The starting design was a nanobody modelled against an acyl dehydratase, where it sat on a patch of β-strands and an adjoining loop. All structures and outcomes described here were computed predictions, not laboratory measurements.

Target sequence: MSDPLHVHFEDLEIGQVLQLGACAVDEAAIEVFVTHFAPGWDLAYGAPDALVYALWSRLQSDKSAGWAQSKLLAVDGLRYMRNPPAGELLRGRMTVMGKDPVGDEKGIVIAQHDLLDEGGRLVFSCLTRGLFVRR

Starting nanobody: QVQLVESGGGMVQPGGSLRLSCAASGFTFSNFLMSWVRRAPGKGPEWVSSIFPDGDSTLYADSVKGRFTISRDNAKNTLYLQMNSLKPEDTALYYCAKGGIPTIKYIDDWGQGTQVTVSS

Co-folded model of the target and the binder:
Amino acid sequence: MSDPLHVHFEDLEIGQVLQLGACAVDEAAIEVFVTHFAPGWDLAYGAPDALVYALWSRLQSDKSAGWAQSKLLAVDGLRYMRNPPAGELLRGRMTVMGKDPVGDEKGIVIAQHDLLDEGGRLVFSCLTRGLFVRR
Amino acid sequence: QVQLVESGGGMVQPGGSLRLSCAASGFTFSNFLMSWVRRAPGKGPEWVSSIFPDGDSTLYADSVKGRFTISRDNAKNTLYLQMNSLKPEDTALYYCAKGGIPTIKYIDDWGQGTQVTVSS
């Protein structure tokens, strides 16, 4: 836990909850995203689903920077509960759901990721499978 | 080493109430999702309820919603289950567990369990 540069398979425990940090839904980011990827999207509807995914992906990537994770194998079970408006603050939460050793050198960590609003209500969730190096 | 010790079970009549407790040690309790799982006679384990570290994010099996309340006291490293309106089908050995969703398959750390028996 206190070695943030090199989190290995054994360092994550079933049931462990990690905070991914926070992000704000940036109005300019919505405008750029819609211009390039969703030109028919009404800006009054808030952040498009794919932008919500990208916001989560950035939080997850920043948190896991330097972890002994050799590959993110899958992101499954994408759930979009609503489209958050510009200016809304979201917080990310990662929960370790499962761990499967793969031989002596690797293991798969299964985690649920949630984006929550300030009231603790779910905005987005998914399940990741990451390939980690074993010590 | 992780230790989970359940208590508070007993025999009650249908419609009665019990409060289960689980004393946890050997890990940083306040960092973990915690669950109650039960095993009825001759049955496999059944997930009952889970609670996130914040104490406010709670989940319940449909069979117990509205009757059971999970809670935790992070300062005392203790998990609770308030069971009201008990039914004969709630008769089971109740376990405290670290983790538990989306599947109980990955639960590595279980207590010894506390018996709840609901009969007239």

Numbering is sequential along each chain rather than by an antibody scheme, and residues belong to the nanobody unless marked as the target's. In CDR1, N31 and L33 formed backbone-to-backbone hydrogen bonds with target V17 and G15, respectively, while F32 lay against target E13 through Q16. CDR2 met target V17, R93 and T95. In CDR3, K98 formed a salt bridge with target E13, and P102 and Y106 rested on the strand bearing target M97. Each variant was compared with its parent sequence, the best design up to that point.

## Variant 1: Y106R

Y106 in CDR3 lay across target M97, G98, K99, D100 and I110 and hydrogen-bonded to target D100. The Y106R variant was predicted to bind far less avidly than the parent sequence. It could not be placed reliably, suggesting that a charge complementary to target D100 was no substitute for the ring.

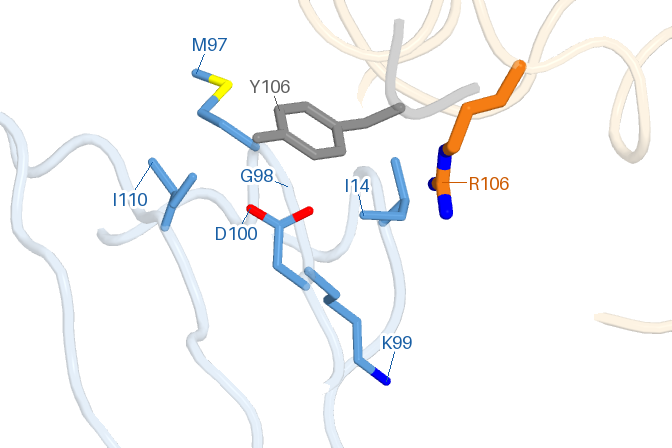
Y106R overlaid on the parent pose, with the old side chain gray, the new one orange and target residues, including M97, D100 and I110, blue. Throughout, dashed lines are the polar contacts of just the one model drawn; the text counts only contacts that most of the models share.

## Variant 2: Y106E

Y106E replaced the same tyrosine, beside target K99 and D100, with an acid. For binding, the mutation was predicted to be detrimental. The pose was again uncertain. With both charges disfavored, loss of the tyrosine's packing and hydrogen bond was the likely common cause.

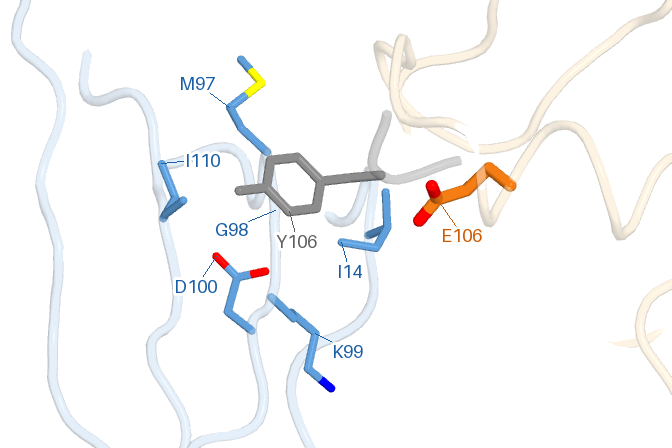
Y106E overlaid on the parent pose, near target K99, D100 and I110.

## Variant 3: F52Y

F52Y added a hydroxyl to the CDR2 ring that rested on target R93 and T95. Predicted affinity was far higher, and the mutation was carried forward. Y52 contacted target V17 and R93. The ring may have settled differently, but no new hydrogen bond appeared, and the contacts did not explain so large a gain.

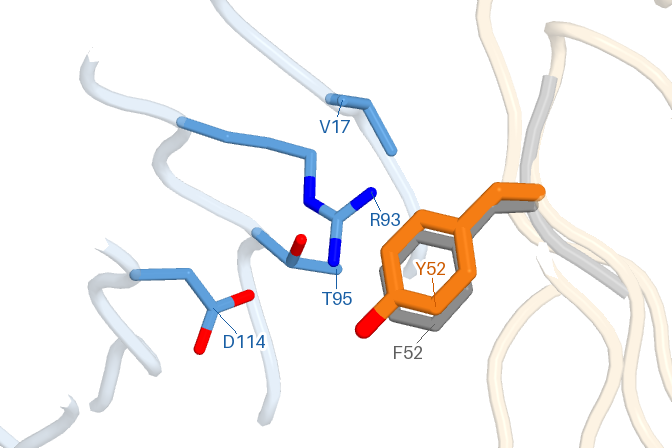
F52Y with target V17, R93, T95 and D114.

## Variant 4: I101L

I101L moved the branch point of a CDR3 side chain touching target M97. Modelled binding was essentially unchanged, and the parent sequence was retained. Leucine met the same methionine, apparently offering equivalent hydrophobic contact.

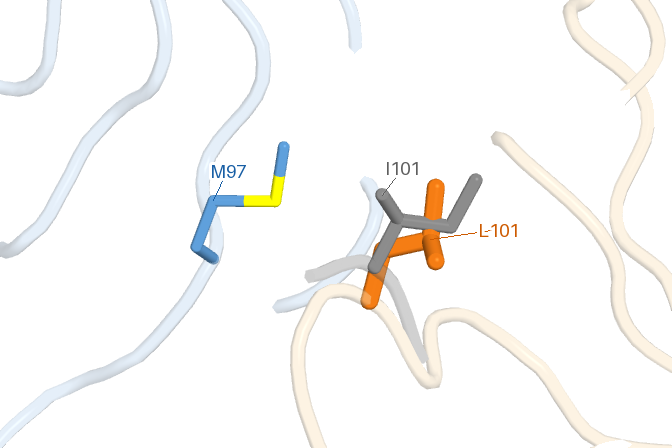
I101L beside target M97.

## Variant 5: D108K

D108K reversed the charge of a CDR3 residue that grazed target I14. The variant was expected to bind more avidly and became the parent sequence. K108 had no persistent target contact, so any benefit was probably indirect, perhaps through loop conformation or reduced repulsion from acidic residues such as target E13.

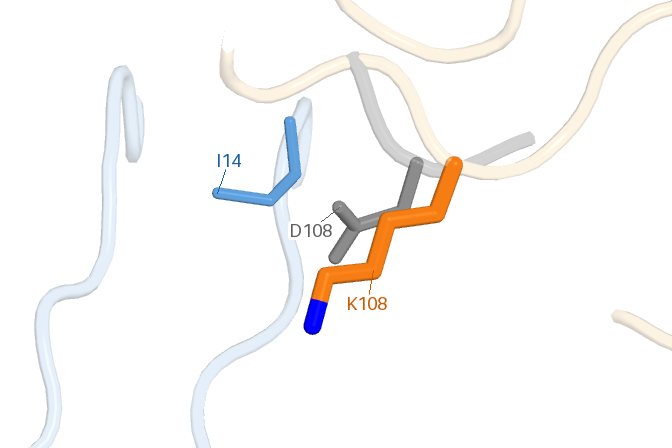
D108K with target I14.

## Variant 6: G99Y

G99Y placed a large ring at a CDR3 glycine that lightly touched target I14 and G15. The mutation was predicted to be strongly detrimental to binding. No dependable pose emerged, possibly because the position lacked room for a side chain or needed glycine's backbone freedom.

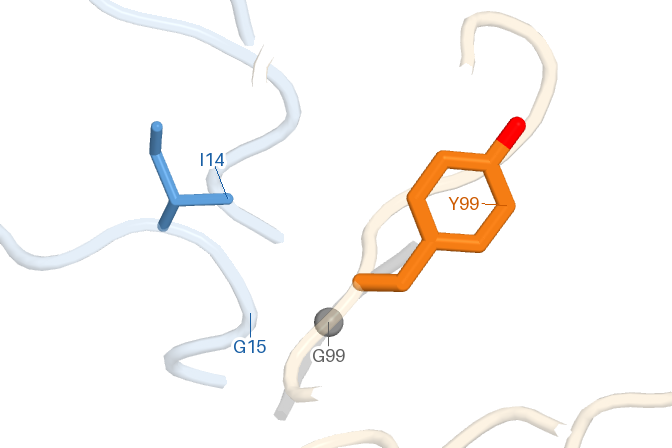
G99Y with target I14 and G15.

## Variant 7: I101L

I101L was tested with K108 present, in a parent whose I101 only brushed target M97. Computed affinity was similar, and the mutation was not kept. Leucine lay more fully against the methionine, but apparently added too little to matter.

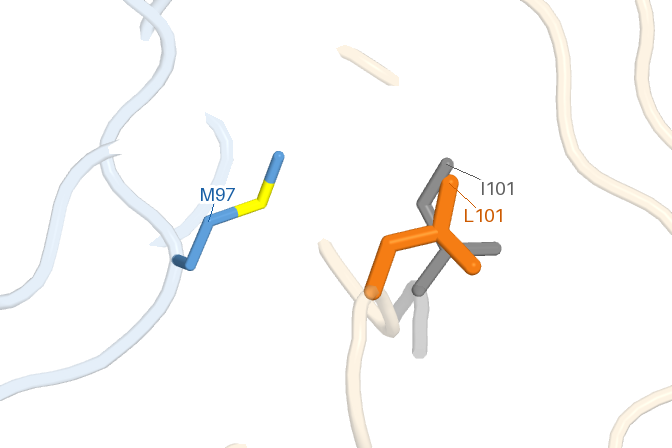
I101L next to target M97.

## Variant 8: L33Y

L33Y enlarged the CDR1 residue that touched target T95 and bonded through its backbone to target G15. Modelled binding regressed from that of the parent sequence. Y33 kept both interactions and also pressed against target G15. No contact loss explained the decline, although the ring may have crowded the paired backbones.

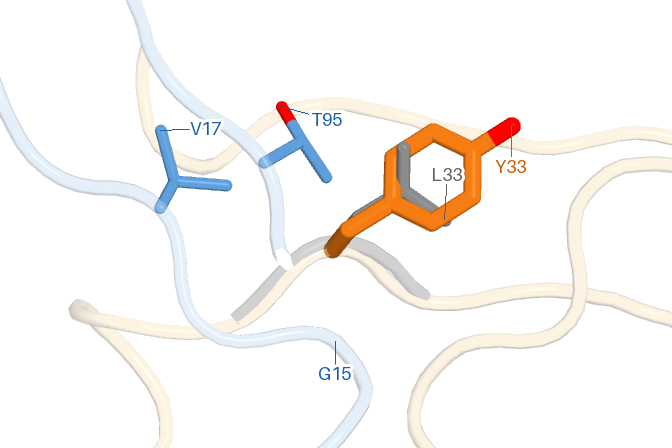
L33Y with target G15, V17 and T95.

## Variant 9: G99T

G99T put a small, branched side chain on the glycine beside target I14 and G15. The variant was predicted to bind far less avidly than the parent sequence. T99 made the same marginal contacts. Together with G99Y, this suggested a need for glycine's minimal size or unusual backbone angles.

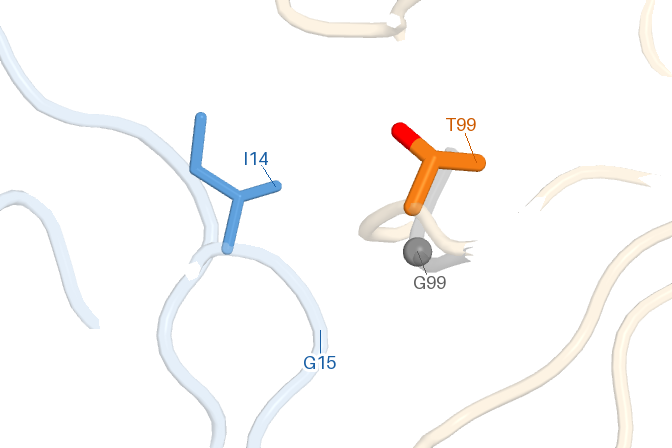
G99T with target I14 and G15.

## Variant 10: P102G

P102G removed the CDR3 proline that leaned on target M97. For binding, the mutation was computed to be beneficial, and it was adopted. G102 made no lasting target contact, while Y52 lost target T95 and Y106 lost target I14. These losses did not account for the gain, which may have come from relaxing a loop constrained by proline.

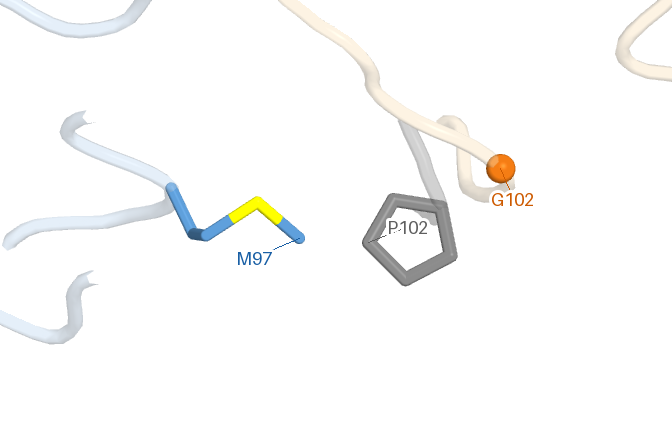
P102G with target M97.

## Variant 11: I101F

I101F introduced an aromatic ring where isoleucine met target M97. Predicted affinity was similar to that of the parent sequence, which was retained. F101 reached target M97 and Q112, and Y106 regained target I14. The cost of accommodating the ring may have offset the added contact.

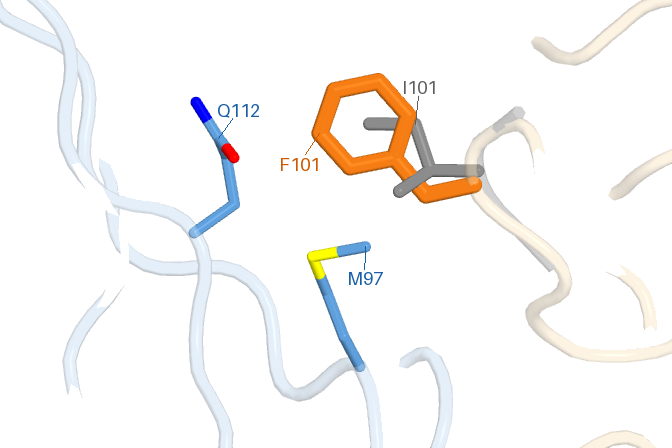
I101F with target M97 and Q112.

## Variant 12: Y52H

Y52H substituted a smaller, more polar ring for the tyrosine lying against target R93. Modelled binding showed no clear change, so tyrosine stayed. H52 touched target R93 and T95, D54 gained a salt bridge with target R93, and Y106 added target I14 and K99. Histidine appeared to be an adequate ring here, but the extra contacts brought no evident advantage.

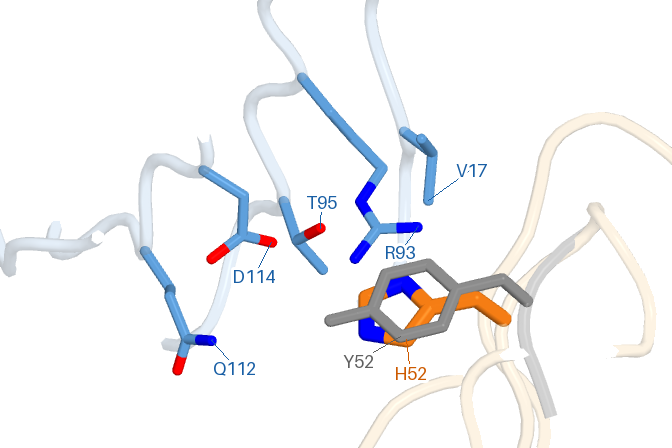
Y52H with target V17, R93 and T95.

## Variant 13: P53N

P53N exchanged the CDR2 proline on target V17 for a polar, more flexible residue. The variant was expected to bind about as well as the parent sequence and was not adopted. N53 still contacted target V17, suggesting that this interaction did not require proline.

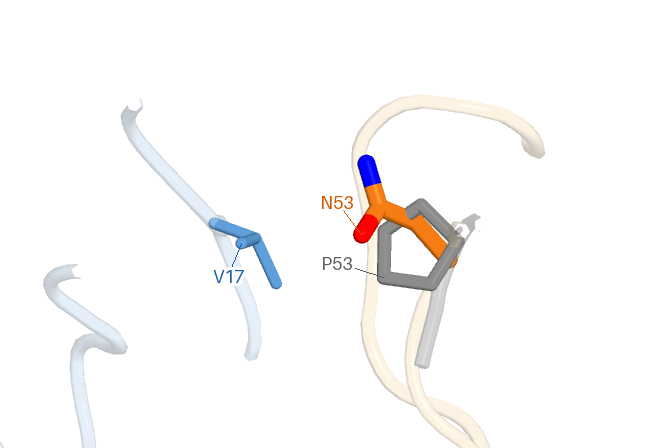
P53N beside target V17.

## Variant 14: S57G

S57G removed the side chain of the CDR2 serine that hydrogen-bonded to target R93. The predicted effect on binding was neutral, and serine was retained. G57 had no stable target contact, but D56 gained a salt bridge with target R91 and Y106 reached target I14, which may have compensated.

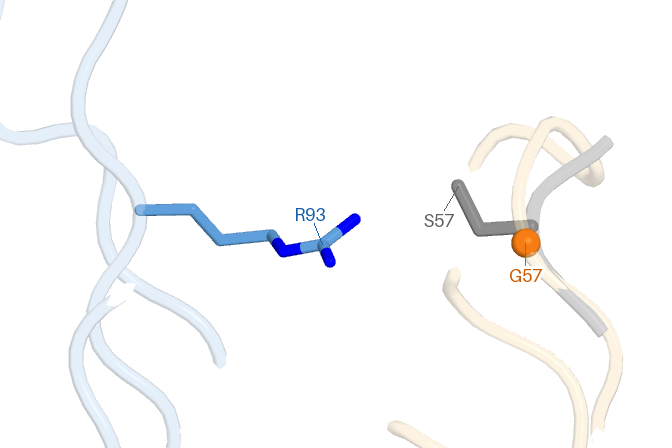
S57G with target R93.

## Variant 15: I101L

I101L again replaced the isoleucine on target M97, now with G102 as its neighbor. Computed affinity was higher, and the variant became the parent sequence. L101 spanned target T95, M97 and Q112, while Y106 gained target I14 and lost target M97. Only P102G distinguished this background from that of variant 7, suggesting that glycine let the loop seat leucine more fully.

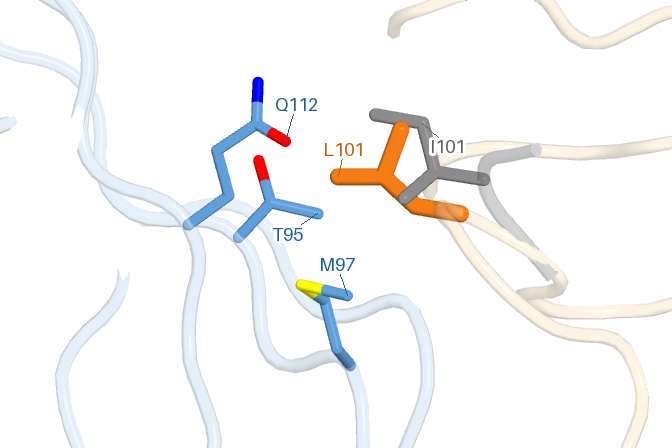
I101L with target T95, M97 and Q112.

## Variant 16: Y52F

Y52F restored the original phenylalanine where tyrosine now contacted target R93 and T95. Modelled binding was about the same, and Y52 remained. F52 kept both contacts. The hydroxyl therefore seemed dispensable here, and its earlier benefit probably depended on the surrounding sequence.

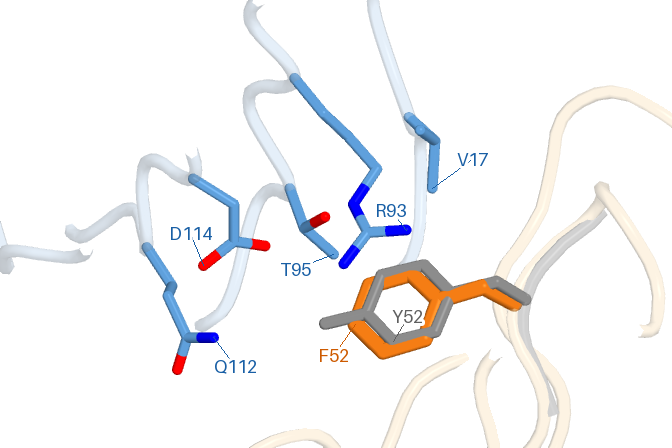
Y52F with target V17, R93 and T95.

## Variant 17: Y106D

Y106D put a short acid in place of the tyrosine that covered target I14, G98, D100 and I110 and hydrogen-bonded to target D100. The variant was predicted to bind far less avidly than the parent sequence. D106 retained only target I14 and G98. In addition, F32 lost target I14, and both L33 and L101 lost target T95. Removing the ring and bringing a like charge near target D100 probably loosened the wider interface.

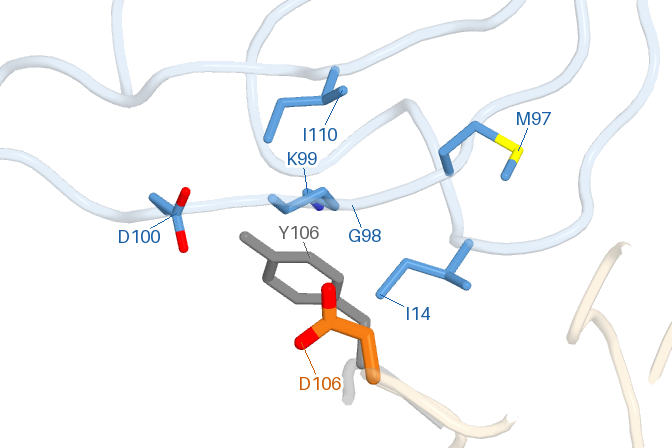
Y106D with target I14, G98, D100 and I110.

## Final design and target preferences

The best design was variant 15, carrying F52Y+I101L+P102G+D108K. Its interface was modelled with confidence, and its predicted binding was far better than that of the starting design.

Final nanobody: QVQLVESGGGMVQPGGSLRLSCAASGFTFSNFLMSWVRRAPGKGPEWVSSIYPDGDSTLYADSVKGRFTISRDNAKNTLYLQMNSLKPEDTALYYCAKGGLGTIKYIKDWGQGTQVTVSS

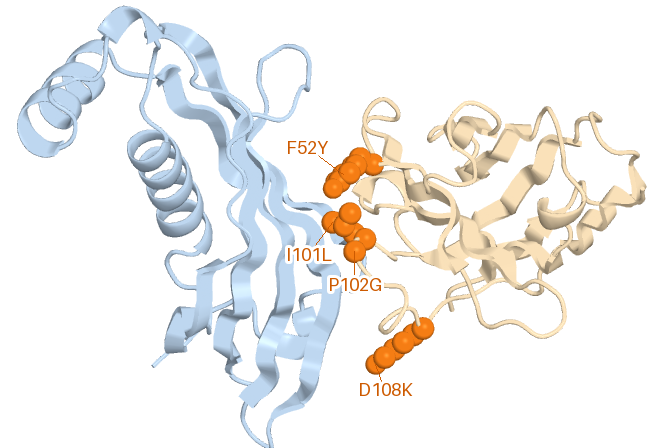
The final complex, with the target pale blue, the nanobody pale orange and side chains that differ from the start shown as orange spheres.

The predictions favored a binder with tyrosine at 106, packed against the target strands and hydrogen-bonded to target D100, and with glycine at 99 beside target I14 and G15. Leucine at 101 was preferred over isoleucine for covering target T95, M97 and Q112, but only with glycine at 102. Lysine was preferred to aspartate at 108 despite making no steady contact. At 52, against target R93, tyrosine helped early, although phenylalanine and histidine each matched it later. Positions 53 and 57 tolerated the substitutions tested.

The backbone bonds of N31 and L33, the packing of F32 and the salt bridge from K98 to target E13 supported both the starting and final interfaces, although of these positions only 33 was varied. The predictions argued against charged residues at 106, added side chains at 99 and enlarging L33 to tyrosine. They also gave no consistent reward for additional contacts, and favored retesting a neutral mutation once its neighbor had changed.